# Fitting a Two-Helix Minibinder to a Hydrogenase Expression/Formation Protein

A surface that mixes charge with hydrocarbon poses a double problem: its partner must cover nonpolar side chains without leaving nearby charges stranded from water. The site on this hydrogenase expression/formation protein from Pseudomonadota was of that kind, a largely helical face where tryptophans and aliphatic residues lay among acids and bases. The binder was a 71-residue miniprotein, two helices joined by a loop.

Target sequence: MNDYAAPNLDSLAALLERQALRHGIACVDAAGLDAFVAKGGDVLILLTEDPARSPETWDVAVILPEILKTCGRRLRAAALMPADSREVAARYGITRYPAQLFLRDGGYVGVLEGMLDWDAWGGAVARKLALPVGRAPSIGIPVRGPASDSACH

Starting binder: MTEEEREERREEYLQEIKSKLDTVEDILDVLYNKPYPDDDDDADEYYTKKWIKFIKKLLEDIIELIEKLLK

Modelled complex:
Amino acid sequence: MNDYAAPNLDSLAALLERQALRHGIACVDAAGLDAFVAKGGDVLILLTEDPARSPETWDVAVILPEILKTCGRRLRAAALMPADSREVAARYGITRYPAQLFLRDGGYVGVLEGMLDWDAWGGAVARKLALPVGRAPSIGIPVRGPASDSACH
Amino acid sequence: MTEEEREERREEYLQEIKSKLDTVEDILDVLYNKPYPDDDDDADEYYTKKWIKFIKKLLEDIIELIEKLLK
């Protein structure tokens, strides 16, 4: 037919593979994330959703390598496909996609949900990296969680 | 600075230029292969303009890196 194609899960998988090969943004599953984080340091974890429901997921995945370079610090990045992203997001009370989860030496630092302003994005990442390690939010703390009955996982 | 330090800095600039060009290529692939032809969706036009602005910034950064290499 033509070159037009709406983004979907297969094209997202191909994009994340390309970002891993070209820019070192590791594509991991939820179990592999633990090993990635265990190497220490500041990390940015891109949590994704089906691009048909979250077009911004695509934008963030494409631009992320440039954002990482603007931080002026060593910041390692990983990305997860939507199914694995939902598992990780539940650990941190994250409900909006895309999300950029920030960890330091395994401790929670912060999250950026649904970045929309590309001009301010590098500054937003830098501000998150300046935060101290905090306590990981339980279900419902930072987002005023959906229901109290979701606390058991 | 030593010749070794100068060569490392040159390599860093070249690697950064390469990475920015890879990103430009990815953005151009998005614009060429995945248009969003929803004629009632101002978001498609908005994102196209944002992508073009980002390409311009990447190219400006690349030119600046090349100028540093030429010094």
């Amino acid at each position: 037919m033509n070159d037009y194609a709406a983004p979907n899960l297969d094209s997202l998988a191909a994009l994340l593979e390309r970002q891993a090969l070209r820019h070192g943004i590791a594509c991991v599953d939820a179990a592999g994330l633990d090993a990635f984080v265990a190497k220490g340091g500041d990390v940015l974890i891109l949590l994704t959703e089906d691009p048909a429901r979250s077009p911004e997921t695509w934008d963030v995945a494409v631009i992320l390598p440039e954002i990482l370079k603007t931080c002026g610090r060593r910041l390692r990045a990983a990305a997860l496909m939507p199914a694995d992203s939902r598992e990780v997001a539940a650990r941190y009370g994250i409900t909006r996609y895309p999300a950029q989860l920030f960890l330091r030496d395994g401790g929670y630092v912060g999250v950026l949900e649904g970045m929309l302003d590309w001009d301010a994005w590098g500054g937003a990442v830098a501000r998150k990296l300046a935060l101290p390690v905090g306590r990981a939010p339980s279900i419902g703390i930072p987002v005023r969680g959906p229901a109290s009955d979701s606390a058991c996982h | 600075m030593t010749e070794e330090e100068r060569e490392e800095r040159r390599e860093e600039y070249l690697q950064e230029i390469k990475s920015k060009l890879d990103t430009v290529e990815d953005i151009l692939d998005v614009l060429y292969n995945k248009p969003y032809p929803d004629d009632d969706d101002d978001a498609d036009e908005y994102y196209t303009k944002k992508w073009i602005k980002f390409i311009k910034k990447l190219l400006e950064d690349i030119i600046e890196l090349i100028e540093k290499l030429l010094k």

All structures and outcomes here were computed rather than measured, and experiments might disagree. Each trial was compared with the parent, the best design up to that point.

## Trial 1: D26→E

In the calculations, D26→E was predicted to strengthen binding greatly. On the binder's first helix, the aspartate had formed salt bridges with the target's R18 and R22 while resting against V62. Glutamate kept the same partners, so the contacts alone did not explain the gain, though its extra methylene may have let the carboxylate meet the arginines with less strain. This design became the parent.

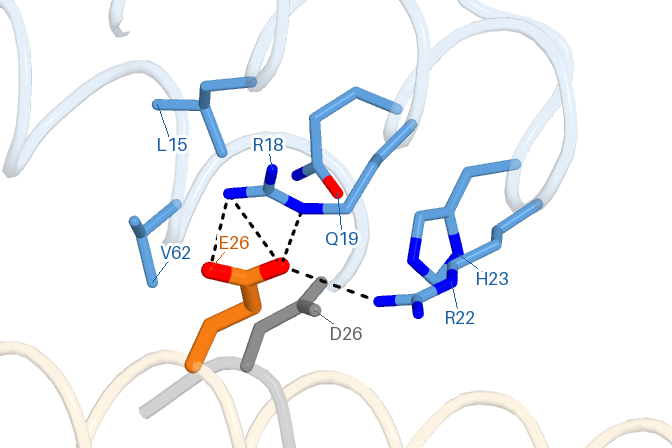
D26→E near the target's R18, R22 and V62, with the old side chain gray, the new one orange and target residues blue. Throughout, dashed lines are the polar contacts of just the one model drawn; a bond that most other predictions lack is treated as absent in the text.

## Trial 2: F54→K

Binding was modelled for F54→K, which hurt it badly. The phenylalanine, on the second helix, had lain against the target's I63 and E66. Lysine reached I63 and W118 but formed no salt bridge with E66. A flexible, charged chain was probably a poor substitute for a flat ring on this nonpolar patch, and F54 stayed.

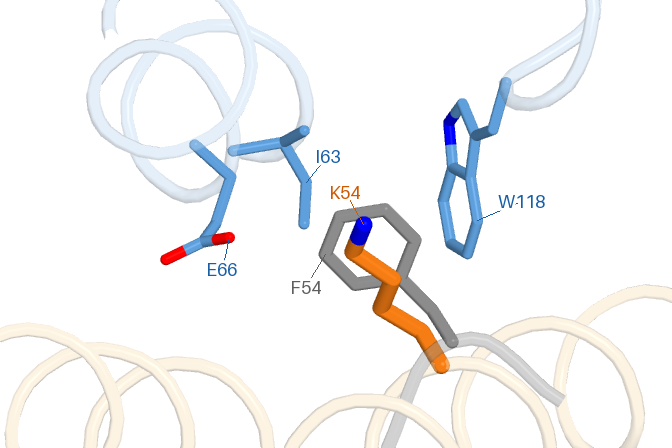
F54→K beside the target's I63, E66 and W118.

## Trial 3: Y32→F

With Y32→F, the binder was expected to bind about as well as the parent. Both rings, late in the first helix, leaned on the target's Y4, which suggested that the tyrosine hydroxyl contributed little. The parent was retained.

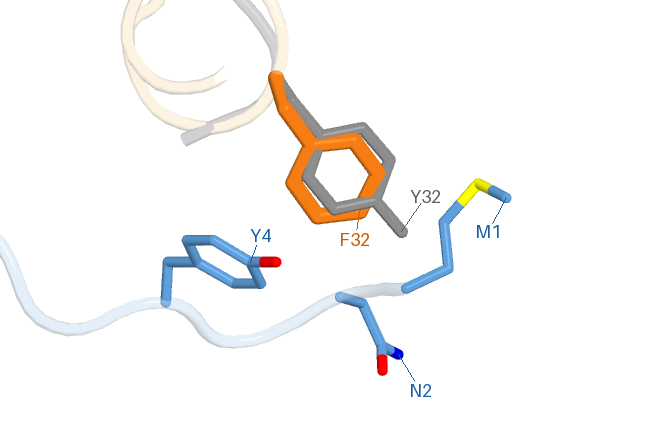
Y32→F near the target's N2 and Y4.

## Trial 4: E26→D + Y32→I + W51→M

E26→D + Y32→I + W51→M appeared highly detrimental to predicted binding. The shortened acid at binder position 26 kept the target's R18 but lost R22, and isoleucine gave up the contact with Y4. On the second helix, W51 had spanned the target's D59, V62, I63 and W118, whereas methionine reached only I63. The first trial implicated the return to aspartate, but the other swaps' shares could not be separated. None was kept.

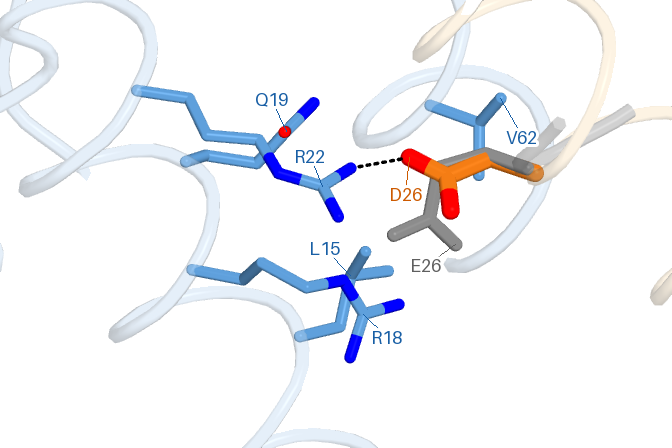
E26→D near the target's R18, R22 and V62.

## Trial 5: I27→M + Y36→W + W51→T

The calculations predicted much weaker binding for I27→M + Y36→W + W51→T. Methionine on the first helix settled against the target's I63, and tryptophan in the binder's loop against P55, where the old residues had only grazed V62 and Y4, respectively. Threonine replaced the broad cover of W51 with a hydrogen bond to the target's D59. The whole binder shifted, and its S19 lost a hydrogen bond to the target's H23. Removing the indole was a plausible but unisolated cause, and the parent stood.

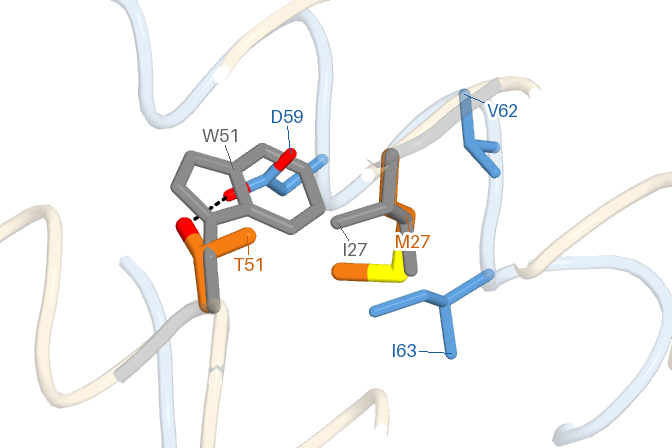
W51→T and I27→M near the target's D59, V62 and I63, with the old binder laid onto the new pose.

## Trial 6: E26→M

When E26→M was evaluated, predicted binding fell sharply. Methionine fitted against the target's R18, Q19 and V62 but could not form glutamate's salt bridges. The binder's D22 took up both arginines instead, without rescuing the result. Position 26 apparently needed charge as well as reach, and glutamate remained.

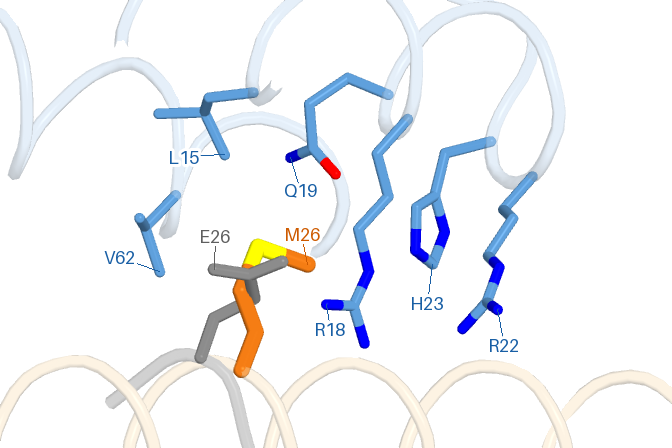
E26→M among the target's R18, Q19, R22 and V62.

## Trial 7: K20→D

Swapping in K20→D left a much weaker binder in the model. This first-helix lysine had paired with the target's E66 while lying near the like-charged K69. Aspartate reversed the arrangement, pairing with K69 and facing E66, and the binder's S19 lost its hydrogen bond to K69. The two pairings were evidently not interchangeable, perhaps because the short acid could not avoid E66. The swap was dropped.

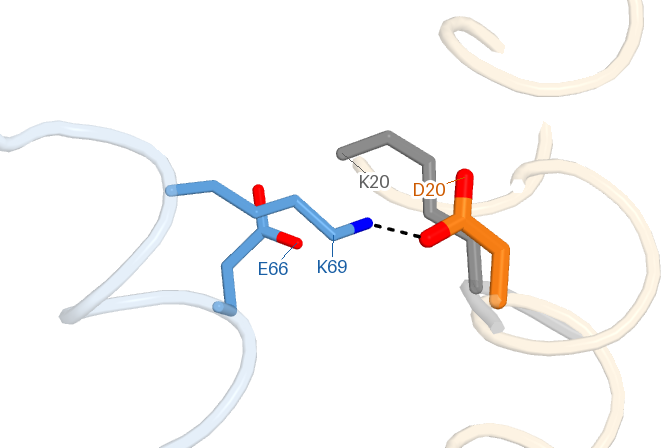
K20→D beside the target's E66 and K69.

## Trial 8: D22→Y

D22→Y appeared beneficial to predicted binding. Both side chains, on the first helix, lay against the target's R22, but an aromatic ring offers a broad face on which arginine can stack. On the second helix, the binder's Y47 also came against the target's D59 and hydrogen-bonded to it, so part of the gain may have been indirect. The Y22 design became the parent.

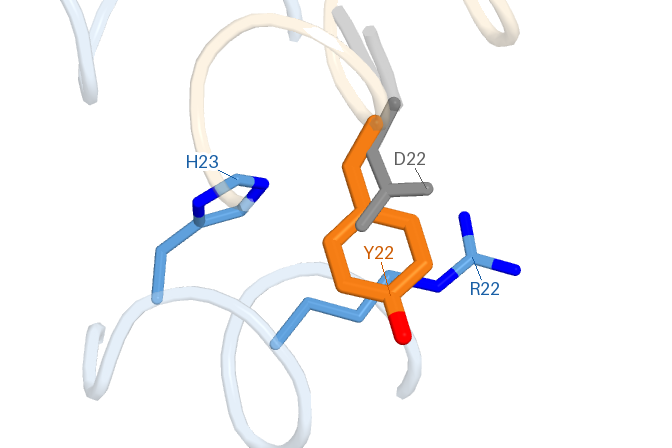
D22→Y beside the target's R22 and H23.

## Trial 9: V30→I + Y32→L + Y47→K

In the calculations, V30→I + Y32→L + Y47→K was predicted to strengthen binding. Valine on the first helix had only brushed the target's W58, while the larger isoleucine nestled against both W58 and V62. L32 made slight contact with Y4. K47 surrendered tyrosine's hold on the target's D59, and the binder's Y36 moved against that residue, while W51 slipped off V62. Better filling at position 30 was an attractive explanation, though untested alone. All three swaps were carried forward.

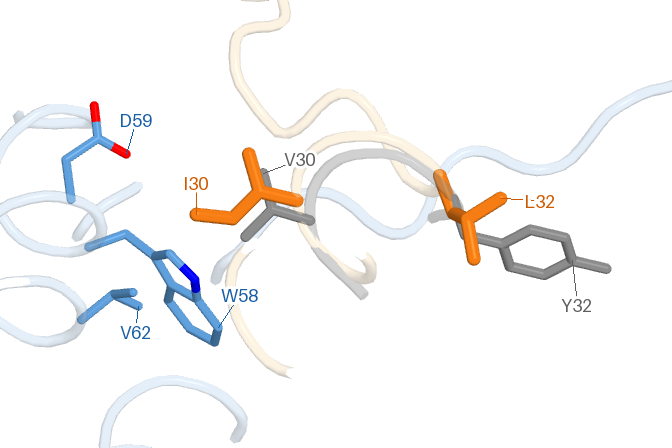
V30→I and Y32→L, with the target's W58, D59 and V62.

## Trial 10: T23→Q

Binding was modelled for T23→Q, which hurt it severely. This first-helix threonine had lightly touched the target's H23, V62 and E66. Glutamine hydrogen-bonded to H23 and the backbone of V62, yet the distant salt bridge from the binder's K50 to the target's D117 disappeared. The longer chain may have wedged the partners out of their best fit, and T23 stayed.

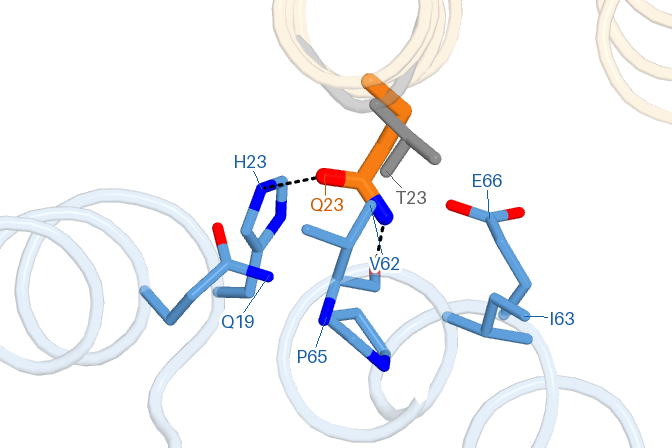
T23→Q among the target's H23, V62 and E66.

## Trial 11: Y22→D + L32→I + W51→V

With Y22→D + L32→I + W51→V, the binder was expected to be far weaker. Aspartate scarcely reached the target's R22, position 32 still just grazed Y4, and valine lost tryptophan's contacts with D59 and I63. The binder's Y36 also let go of the target's P55 and D59. New salt bridges from the binder's E16 and K47 apparently could not offset the combined losses, and the parent was kept.

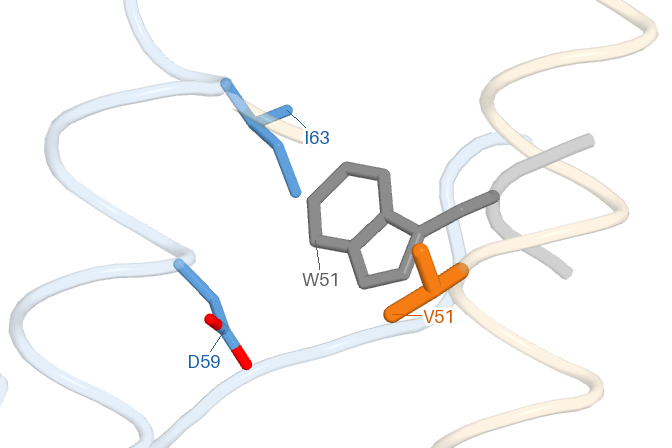
W51→V near the target's D59 and I63.

## Trial 12: K50→R

K50→R appeared inconsequential for predicted binding. Arginine preserved this second-helix position's salt bridge to the target's D117 and added contact with W118. Either long cation seemed adequate, and lysine remained.

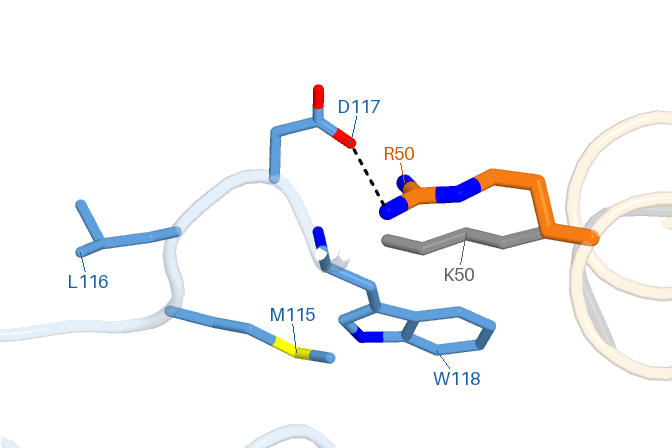
K50→R beside the target's D117 and W118.

## Trial 13: K20→Q + K34→Q + F54→Y

The calculations predicted weaker binding for K20→Q + K34→Q + F54→Y. Neutral Q20 lost the salt bridge to the target's E66, while loop position 34 remained marginal to Y4. Tyrosine at 54 kept the target's I63 and E66 but not W118, and the binder's Y36 again left P55 and D59. The missing charge and the added hydroxyl were both possible causes. The set was discarded.

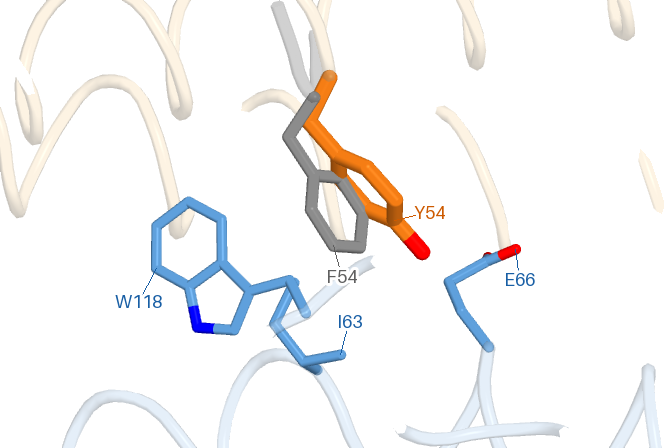
F54→Y beside the target's I63, E66 and W118.

## Trial 14: I52→L

When I52→L was evaluated, it neither helped nor hurt predicted binding. Neither isomer made lasting contact with the target from this second-helix position, so the interface probably registered little change. The parent kept I52.

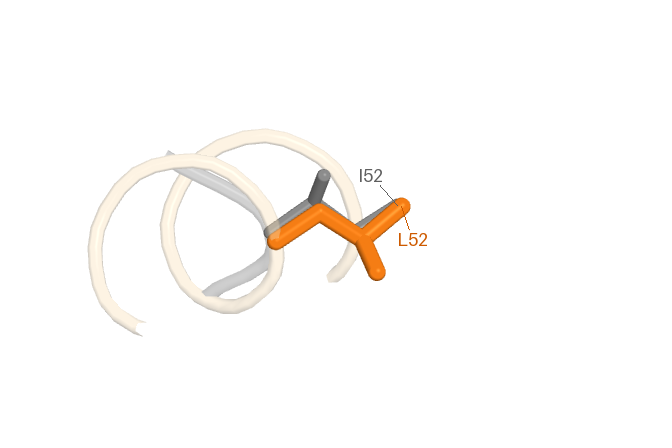
I52→L, with no target residue close enough to be drawn.

## Trial 15: T23→S

Swapping in T23→S left a weaker binder in the model. Serine stayed loosely in touch with the target's H23 and V62 and grazed P65 instead of E66, while the binder's K50 gained a salt bridge to the target's D119. These contacts did not clearly explain the decline. Since glutamine had also fared poorly, threonine's compact, branched shape may have matched the available space, and it was retained.

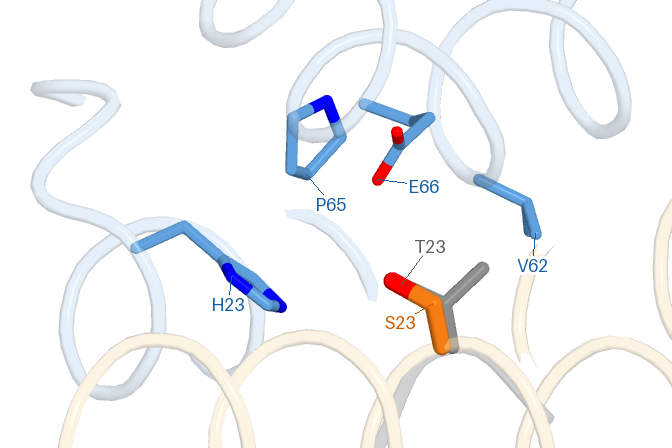
T23→S among the target's H23, V62, P65 and E66.

## Trial 16: E16→S + T23→S + L58→I

E16→S + T23→S + L58→I appeared detrimental to predicted binding. On the first helix, S16 largely withdrew from the target's K69, while S23 now hydrogen-bonded to E66. On the second, isoleucine lay against E66 as leucine had. T23→S had already been unfavorable alone, so no blame could be assigned to the other swaps. The parent was unchanged.

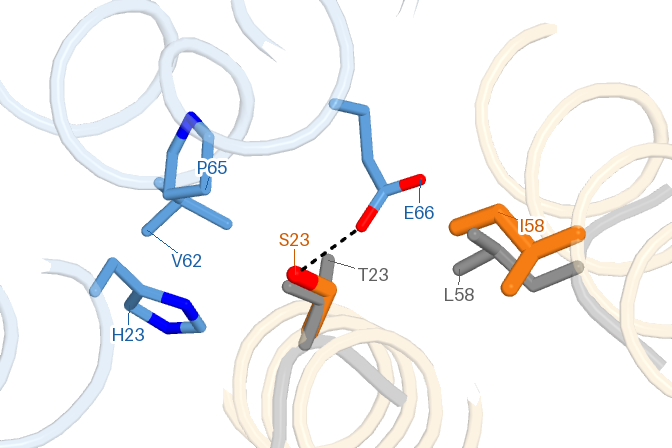
T23→S and L58→I, with the target's H23, V62 and E66.

## Trial 17: I30→A + L32→F + L58→V

In the calculations, I30→A + L32→F + L58→V was predicted to weaken binding. Alanine lost the target's V62 and hardly reached W58. Phenylalanine only skimmed the target's N2 and Y4, and valine maintained contact with E66. The result was consistent with a need for bulk at binder position 30, without isolating it. None of the swaps was adopted.

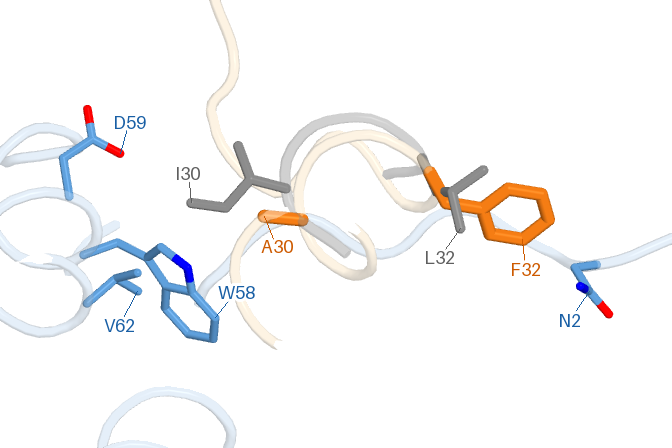
I30→A and L32→F, with the target's N2, W58 and V62.

## Trial 18: K20→P + E26→P + W51→F

Binding was modelled for K20→P + E26→P + W51→F, which hurt it greatly. The model could not place the binder reliably, so no new contacts could be read. Proline lacks the backbone NH that a helix needs, and these swaps also removed the charges that paired with the target's E66, R18 and R22. That probably obscured any effect of phenylalanine at 51, and the parent stood.

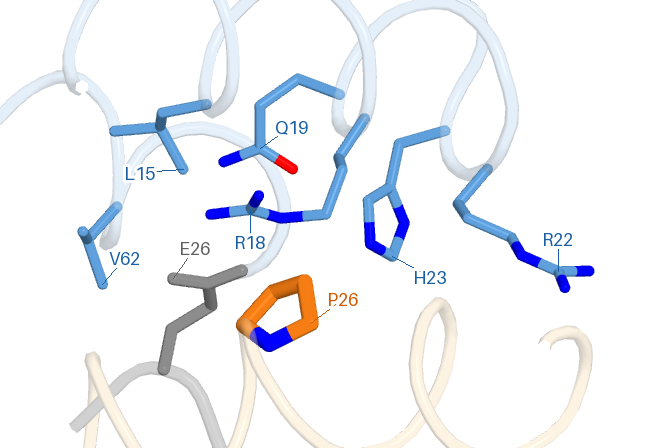
E26→P near the target's R18, R22 and V62.

## Trial 19: Y22→I

With Y22→I, the binder was expected to be much weaker. Isoleucine still lay against the target's R22, so the change of partner list offered no explanation. Because tyrosine outperformed both an acid and an aliphatic residue, its flat ring, perhaps aided by its hydroxyl, seemed to suit the arginine. Y22 stayed.

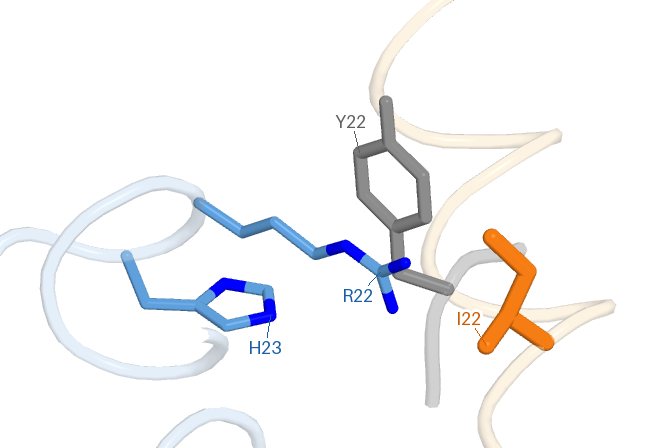
Y22→I beside the target's R22 and H23.

## The resulting design

The best design came from trial 9 and carried D22→Y + D26→E + V30→I + Y32→L + Y47→K. It was predicted to bind far better than the starting binder, with a confidently modelled interface.

Final binder: MTEEEREERREEYLQEIKSKLYTVEEILDILLNKPYPDDDDDADEYKTKKWIKFIKKLLEDIIELIEKLLK

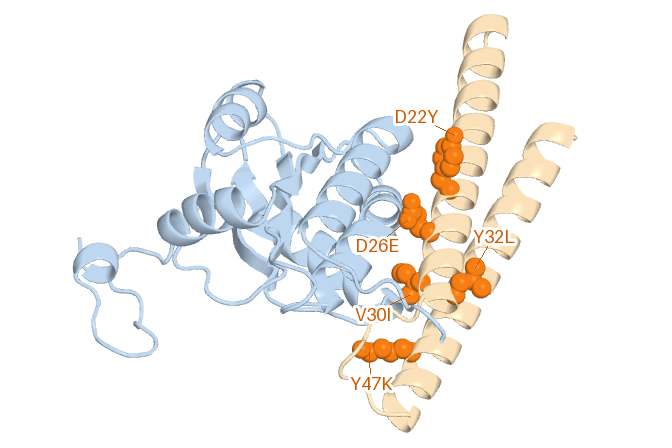
The whole final complex, with the target pale blue, the binder pale orange and the side chains that differ from the start as orange spheres.

## What the target wanted

On the binder's first helix, the predictions favored glutamate at 26 for the target's R18 and R22, tyrosine at 22 against R22, lysine at 20 for E66, and a compact threonine at 23. On the second, they favored phenylalanine at 54 over the target's I63 and W118, and accepted lysine or arginine at 50 opposite D117. Isoleucine at 30, against the target's W58 and V62, and tryptophan at 51, against D59 and I63, were also favored, though only on evidence from combined swaps. The binder's S19 and Y36 supplied hydrogen bonds, while positions 32 and 52 tolerated conservative changes.

The predictions argued against shortening or neutralizing the acid at 26, reversing the charge at 20, resizing 23, exchanging the rings at 22 and 54 for aliphatic or charged chains, and probably placing proline in the first helix. Additional hydrogen bonds and salt bridges often accompanied weaker predicted binding, suggesting that a side chain had to suit its place in both shape and charge.